Q: The target is a chemotaxis protein from Vibrio, with this sequence: MKIEGLILDKSDITAEVKKRFVTEQMFMVGKVNLITTNPTQTITFHVSEELWSDGRGAESLLSLVGQRTTFDLEFKQFNYCDKEGHHLEITGFHLFKLPSVSPMKS

The starting design is an 89-residue minibinder: SNNYLSPEIIEAIRFILRFMRNNGGDEKDIEEVERLIEQRADADYVVRVLGEAMDEFAMEQGGGSFDEIDKYLEDLYEDLKELVRRQQQ

Predicted complex (target, then binder):
Amino acid sequence: MKIEGLILDKSDITAEVKKRFVTEQMFMVGKVNLITTNPTQTITFHVSEELWSDGRGAESLLSLVGQRTTFDLEFKQFNYCDKEGHHLEITGFHLFKLPSVSPMKS
Amino acid sequence: SNNYLSPEIIEAIRFILRFMRNNGGDEKDIEEVERLIEQRADADYVVRVLGEAMDEFAMEQGGGSFDEIDKYLEDLYEDLKELVRRQQQ
């Protein structure tokens, strides 16, 4: 889905280091706070390791700070049962692809 | 030897594969594990291949945004490894 919004500040783009549970290799993902339009609200979307790309995805997102941009987001939902039998549901937004802005290829 | 795919181990693997398939898992990874089950591959090897697919799934679908799903997958994988260990004793 396409959501129009604004990244207010560079501090709204953060990295998180995760560990693979089989290979134990560390990898890096991203998290972005976005102020949307129509309605106006704050949402968080997540950036996969592939799109974060060792910080190159962060650079693309940083270039958008202060610019109202349309983001391609995917809404994800998981349902599972915990060991006590409680049915749980988790939802969140994930970046589908990095946005295109002005030509900026080097 | 004690490294065969028992029906209990196969059921546990297929449960994880079903969860991954239902939640956007890569069909190539899932099909490879299913092929190994059909070939009666070594249980430790199949579990390792599945674990690597689960790592990729967690990174793409749950990693960084769904800590609860990452923990759920880790618990399923640890339970599976325990089934294999108990068979080898």
């Amino acid at each position: 889905m396409k959501i129009e919004g604004l990244i207010l500040d560079k501090s709204d783009i953060t990295a998180e280091v995760k560990k693979r549970f089989v290979t134990e290799q560390m990898f890096m993902v991203g998290k972005v706070n976005l102020i949307t339009t129509n309605p106006t609200q704050t949402i968080t979307f997540h950036v996969s390791e592939e799109l974060w790309s060792d910080g190159r995805g962060a650079e693309s997102l940083l270039s958008l700070v202060g610019q109202r941009t349309t983001f391609d987001l995917e809404f994800k939902q998981f349902n599972y049962c915990d060991k006590e039998g409680h049915h749980l549901e988790i939802t969140g937004f994930h970046l589908f692809k990095l946005p295109s802005v002005s030509p900026m290829k080097s | 030897s004690n490294n065969y795919l028992s029906p209990e181990i196969i059921e546990a693997i297929r449960f994880i594969l079903r969860f991954m398939r239902n939640n956007g898992g890569d069909e190539k990874d899932i099909e490879e594990v299913e092929r190994l089950i059909e070939q009666r591959a070594d249980a430790d090897y199949v579990v390792r291949v599945l674990g690597e697919a689960m790592d990729e799934f967690a990174m793409e679908q749950g990693g960084g945004s769904f800590d609860e799903i990452d923990k759920y997958l880790e618990d399923l994988y640890e339970d599976l490894k325990e089934l294999v260990r108990r068979q080898q004793q």

What is the site like?

A: It lies mostly on strands. The target offers aromatic side chains at F27, F78 and Y80, charged ones at E16, K18 and R20, and a loop bearing F21 and V22. The binder faces it mainly with helices 3 and 4 and their connecting loop. Every structure and binding effect here is computed, and none is measured.

Q: Do the binder swaps G64→Q and D75→W together make the association less stable?

A: No, predicted stability is about the same. In the loop, G64 only grazes target K18 and V29, whereas Q64 rests on target F27. On helix 4, D75 has no lasting contact, while W75 reaches target K83. The added contacts bring no net gain, so the starting sequence remains the working design.

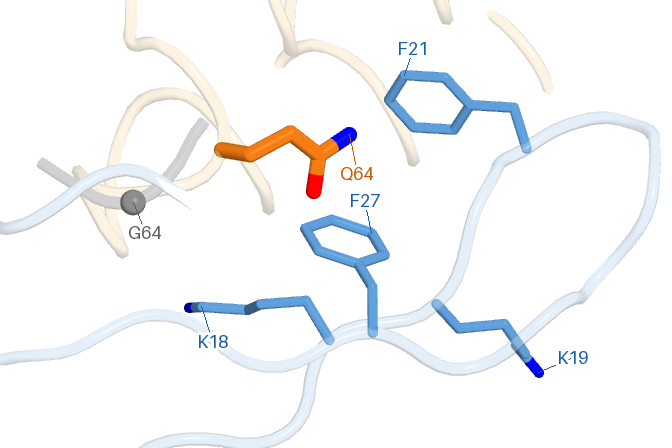
G64→Q near target K18, K19, F21 and F27, with the old binder overlaid on the new pose, the old side chain gray, the new one orange and target residues blue. In every panel, a dashed line is a polar contact in that particular model; only those that persist from model to model count as bonds in the text.

Q: Is G64→Q alone predicted to improve on the working design?

A: Yes, it is an improvement, and it is kept. Q64 again lies against target F27, and binder G62 gains a backbone hydrogen bond to target H94, though binder D55 loses its packing with target V22. Glutamine probably covers surface that glycine cannot reach. The comparison suggests that D75→W cancels this benefit.

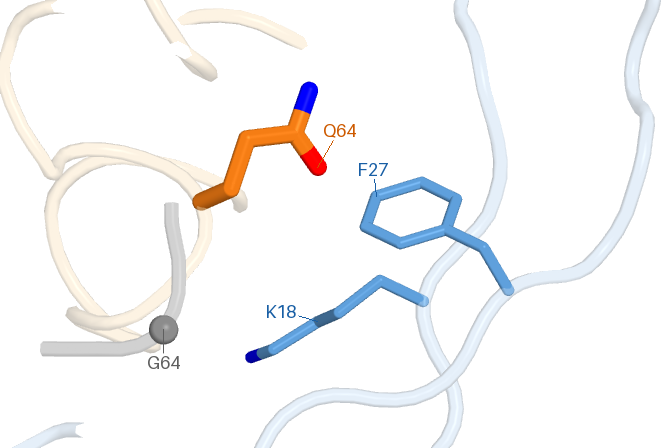
G64→Q beside target K18 and F27, with the old binder overlaid on the new pose.

Q: What's the verdict on M54→E?

A: Unfavourable, with weaker predicted binding. Both side chains sit against target F21 from helix 3. Methionine is flexible and nonpolar, which suits an aromatic ring, while glutamate likely pays to keep its charge there.

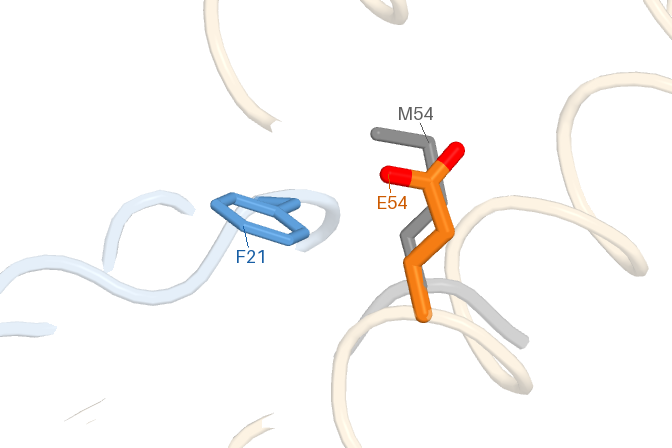
M54→E beside target F21.

Q: If F66→A were the only difference from the working design, would binding remain the same?

A: No, it is predicted to decrease. From the loop, F66 touches target H46, K76, F78, I90, T91, G92 and H94, while alanine merely brushes target I90. Binder F57, Q64 and S65 also lose packing, so the ring probably both fills this patch and steadies its neighbours.

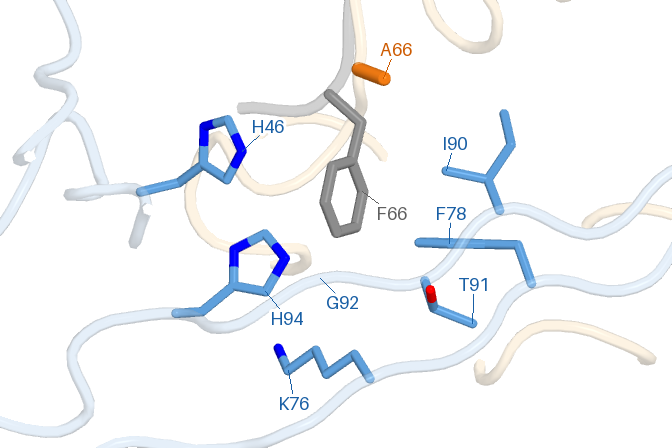
F66→A among target H46, K76, F78, I90 and H94.

Q: Say whether G63→A with D67→S raises binding.

A: It does, by a large predicted margin, and both swaps join the working design. In the loop, A63 settles on target F78, which glycine hardly reaches. On helix 4, D67 forms a salt bridge with target K18 but sits near the like charge of target E16; neutral S67 hydrogen-bonds to that lysine instead. Added packing and reduced repulsion are both plausible causes, and neither swap can be credited alone.

Elsewhere, binder E74 gains a salt bridge to target K19, and binder E78 nears the like charge of target E24. Binder F57 loses its packing on target F78, and binder D70 its bridge to target K18.

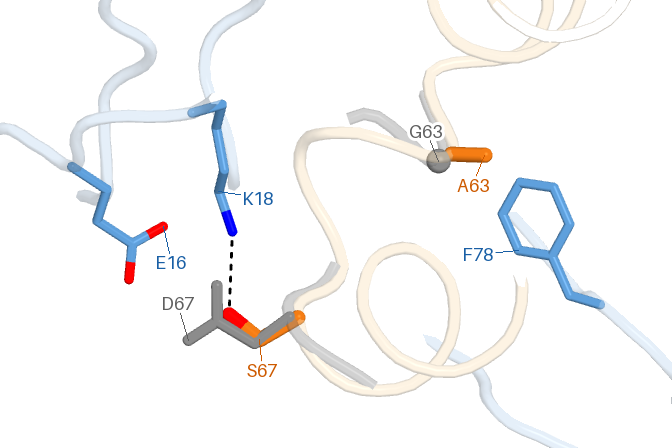
G63→A and D67→S with target E16, K18 and F78.

Q: Does D70→E make the association less stable?

A: Yes, the modelled association becomes far less stable. D70, on helix 4, only skims target K18 and F21. The longer glutamate forms a salt bridge with that lysine, and binder F57 and F66 gain packing. These apparently helpful contacts do not explain the drop.

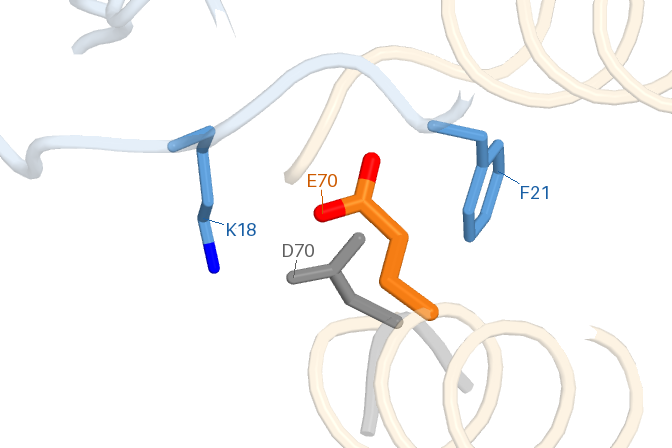
D70→E near target K18 and F21.

Q: Is the F57→S variant predicted to be an improvement?

A: No, it is a step backward. F57, on helix 3, has only a glancing contact with target F78, and serine has no steady partner. Binder F66 gains packing on target I90 and binder D70 bridges to target K18, so the contacts leave the loss unexplained. The ring may support the binder's own fold.

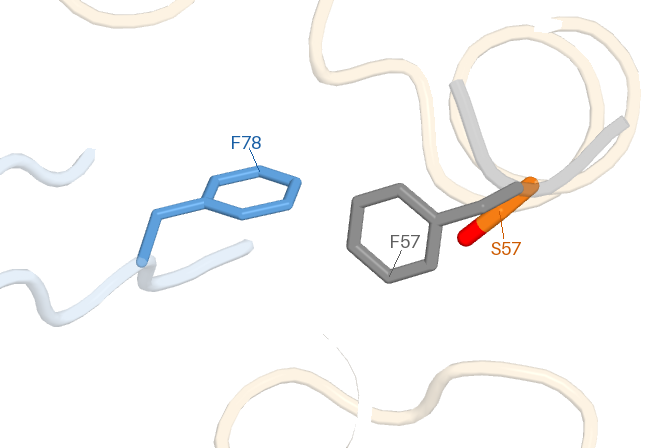
F57→S near target F78.

Q: What's the verdict on Q64→E with L73→F?

A: Unfavourable: computed binding weakens. Q64 touches target F27 and makes a backbone hydrogen bond to target K18. E64 loses that bond, keeps the ring contact, and adds target V29 and a salt bridge to target R20. On helix 4, both L73 and F73 meet target F21. Among other shifts, binder Q61 leaves target F78 and binder E74 loses its bridge to target K19. Either swap could be responsible.

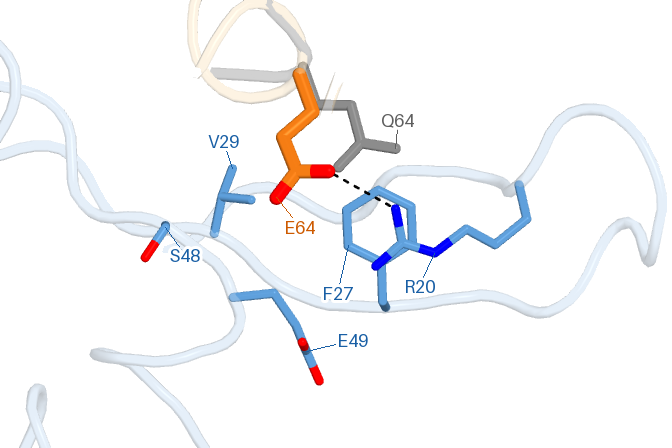
Q64→E among target R20, F27, V29, S48 and E49.

Q: If I69→F were the only difference, would binding remain the same?

A: No, it is expected to fall sharply. I69, on helix 4, nestles among target F78, Y80 and I90, while phenylalanine loses the tyrosine. Polar contacts shift too, with binder S67 moving from target K18 to target E16. The larger, flat ring probably fits this space poorly and nudges the helix.

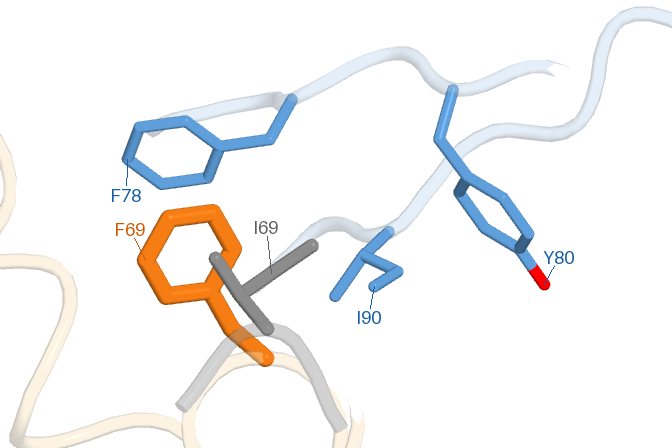
I69→F with target F78, Y80 and I90.

Q: Say whether D70→A raises binding.

A: It doesn't; it lowers predicted binding. Alanine gives up aspartate's faint contacts with target K18 and F21. Binder S65 also loses its backbone hydrogen bond to target H46, and binder E74 its bridge to target K19. Aspartate may offer a loose attraction to the nearby lysine, although the glutamate variant shows that charge is not sufficient.

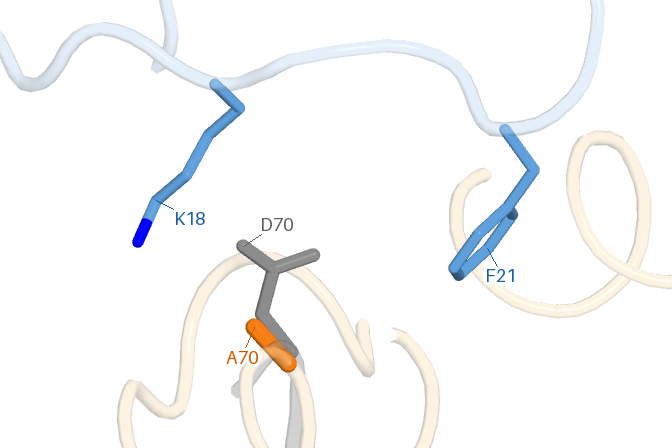
D70→A near target K18 and F21.

Q: Does Q61→N make the association less stable?

A: No, computed stability is about the same, and Q61 stays. Both amide side chains lean on target F78 from helix 3, so shortening by one carbon seems to matter little.

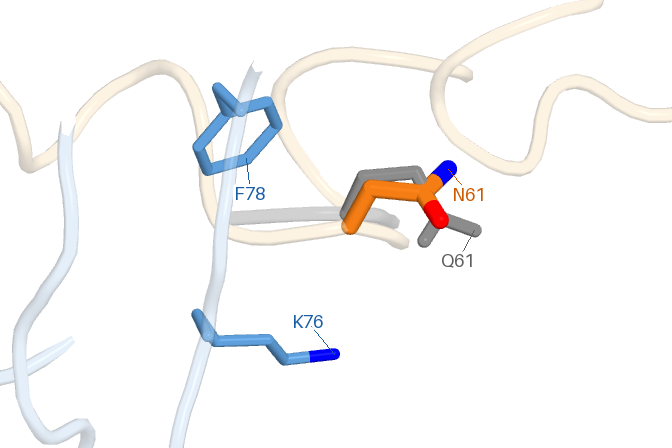
Q61→N beside target K76 and F78.

Q: Is D70→Y predicted to improve on the working design?

A: Yes, and it is carried forward. Where aspartate makes only passing contact, tyrosine lies against target K18, F21 and F27 and hydrogen-bonds to the backbone of target K19. A ring with a polar tip probably suits this partly aromatic patch in a way that aspartate, glutamate and alanine cannot.

Binder Q64 and S67 gain hydrogen bonds to target E49 and E16 respectively, and binder S65 reaches target V29. Binder Q61 loses its packing on target F78, and binder E74 its salt bridge.

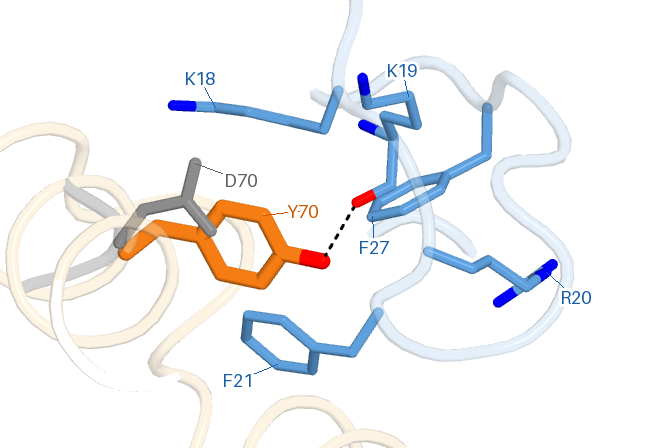
D70→Y among target K18, K19, R20, F21 and F27.

Q: What's the verdict on S65→F?

A: Unfavourable, with much weaker predicted binding. In the loop, S65 sits against target V29 and H46, with a backbone hydrogen bond to the histidine. F65 keeps the histidine contacts but trades the valine for target V47, S48 and H94. Binder Q61 and Q64 each lose a hydrogen bond, and binder F66 loses target H94, suggesting that the extra bulk displaces its neighbours.

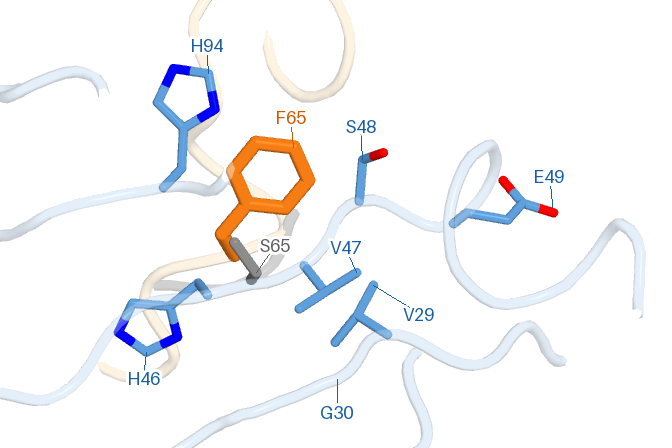
S65→F among target V29, H46, V47, S48 and H94.

Q: If Y72→F were the only difference, would binding remain the same?

A: No, it is predicted to decrease greatly. Y72, on helix 4, rests on target Y80 and C81 and hydrogen-bonds to the cysteine's backbone. Phenylalanine lacks the hydroxyl, so losing that bond is a plausible cause. However, this variant cannot be placed reliably on the target, leaving its contacts uncertain.

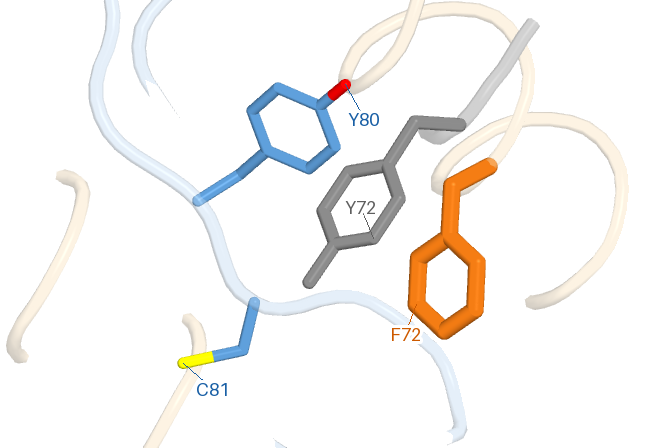
Y72→F beside target Y80 and C81, with the variant overlaid on the earlier design's pose.

Q: Say whether Y72→W raises binding.

A: It doesn't; modelled binding falls, though less than with phenylalanine. Tryptophan retains the packing on target Y80 and C81 and the backbone bond, consistent with a need for a hydrogen-bond donor here. Its larger ring may shift the fit, since binder Q64 loses a hydrogen bond to target E49 and binder K81 a salt bridge to target E24.

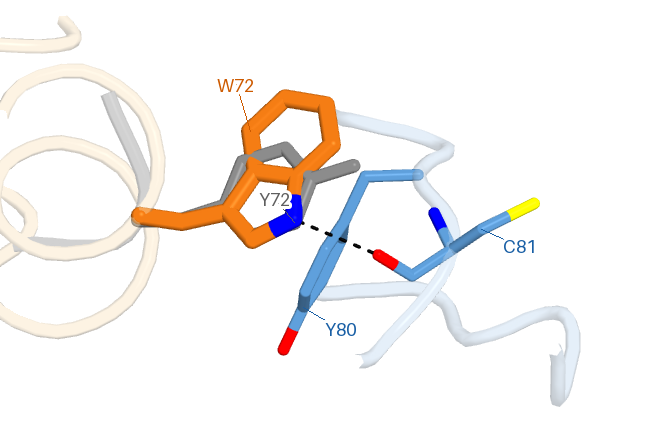
Y72→W beside target Y80 and C81.

Q: Does Q61→S make the association less stable?

A: No, predicted stability is roughly unchanged, and the working design keeps Q61. Both residues hydrogen-bond to target K76 through their backbone, which may explain the tolerance. Serine adds packing on target F78, while binder Q64 gains target V29 but loses a bond to target E49, and binder S65 loses packing on target H46.

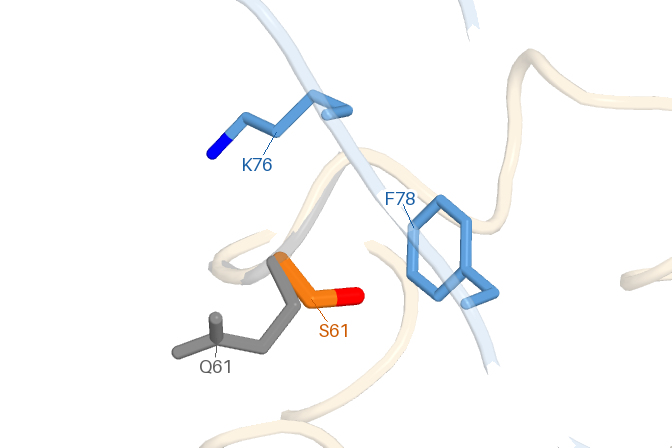
Q61→S beside target K76 and F78.

Q: Is the variant with D55→E and Y77→F predicted to be an improvement?

A: No, it is a large step backward. From helix 3, D55 touches target R20 and F21 and hydrogen-bonds to the backbone of target F21 and V22. E55 still touches that loop but loses the bonds. On helix 4, Y77 and F77 both meet target F21. Binder Q61, Q64 and S65 also lose contacts. Glutamate may be too long for the backbone bonds, but the two swaps cannot be separated.

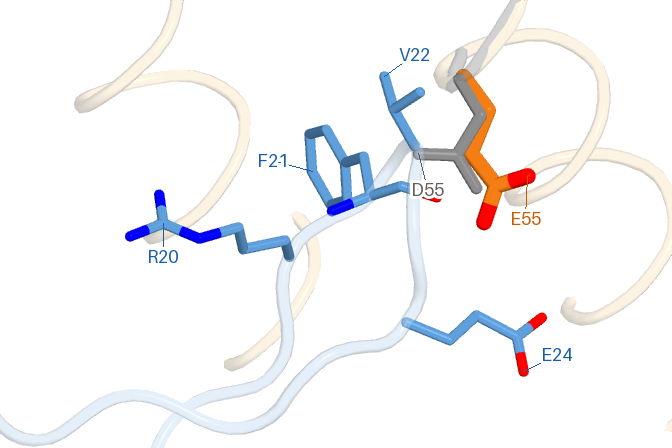
D55→E near target R20, F21, V22 and E24, with the old binder overlaid on the new pose.

Q: What's the verdict on D55→Y with S65→N?

A: Unfavourable, with far weaker computed binding. Y55 lies against target R20, F21 and F27 and hydrogen-bonds to target E49, but gives up aspartate's bonds to the target loop. N65 holds on to target H46 and loses target V29. New contacts from binder R48 and E52 do not compensate. The lost backbone bonds are again a possible cause, though either swap could contribute.

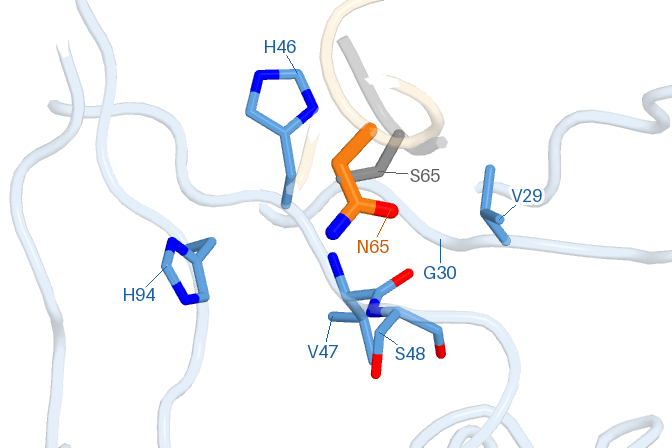
S65→N among target V29, G30, H46, V47, S48 and H94.

Q: Which design comes out best overall?

A: The one carrying G63→A, G64→Q, D67→S and D70→Y. It is predicted to bind far better than the start, and its interface is modelled with confidence.

Its sequence is: SNNYLSPEIIEAIRFILRFMRNNGGDEKDIEEVERLIEQRADADYVVRVLGEAMDEFAMEQGAQSFSEIYKYLEDLYEDLKELVRRQQQ

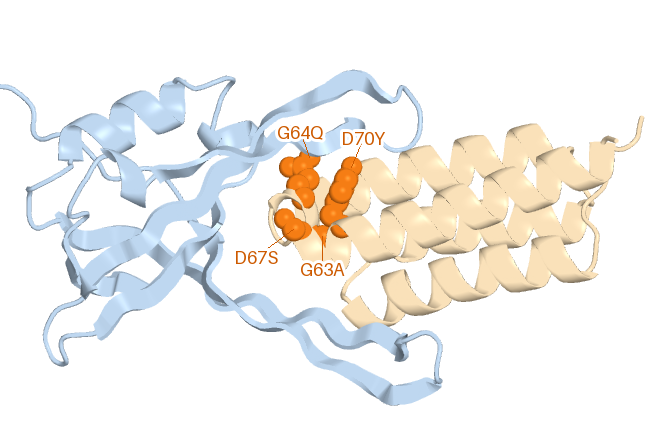
The whole final complex, with the target pale blue, the binder pale orange and side chains that differ from the start as orange spheres.

Q: What does this target want from a binder?

A: The predictions favor closely fitted nonpolar side chains: binder M54 on target F21, and binder F66 and I69 around target F78. They favor tyrosines at binder positions 70 and 72, each combining ring packing with a hydrogen bond to the target's backbone. Glutamine suits binder position 64 beside target F27, and small residues suit 63, 65 and 67, although A63 and S67 are supported only as a pair. Binder F57 is worth keeping, as probably is D55, whose evidence comes from double swaps. Binder position 61 tolerates smaller polar residues.

In the binder, the predictions argue against a negative charge at 54, large rings at 65 or 69, trimming 66, glutamate or alanine at 70, and removing the hydroxyl at 72. An extra salt bridge is no guarantee of better predicted binding here; shape and well-placed hydrogen bonds appear to matter more.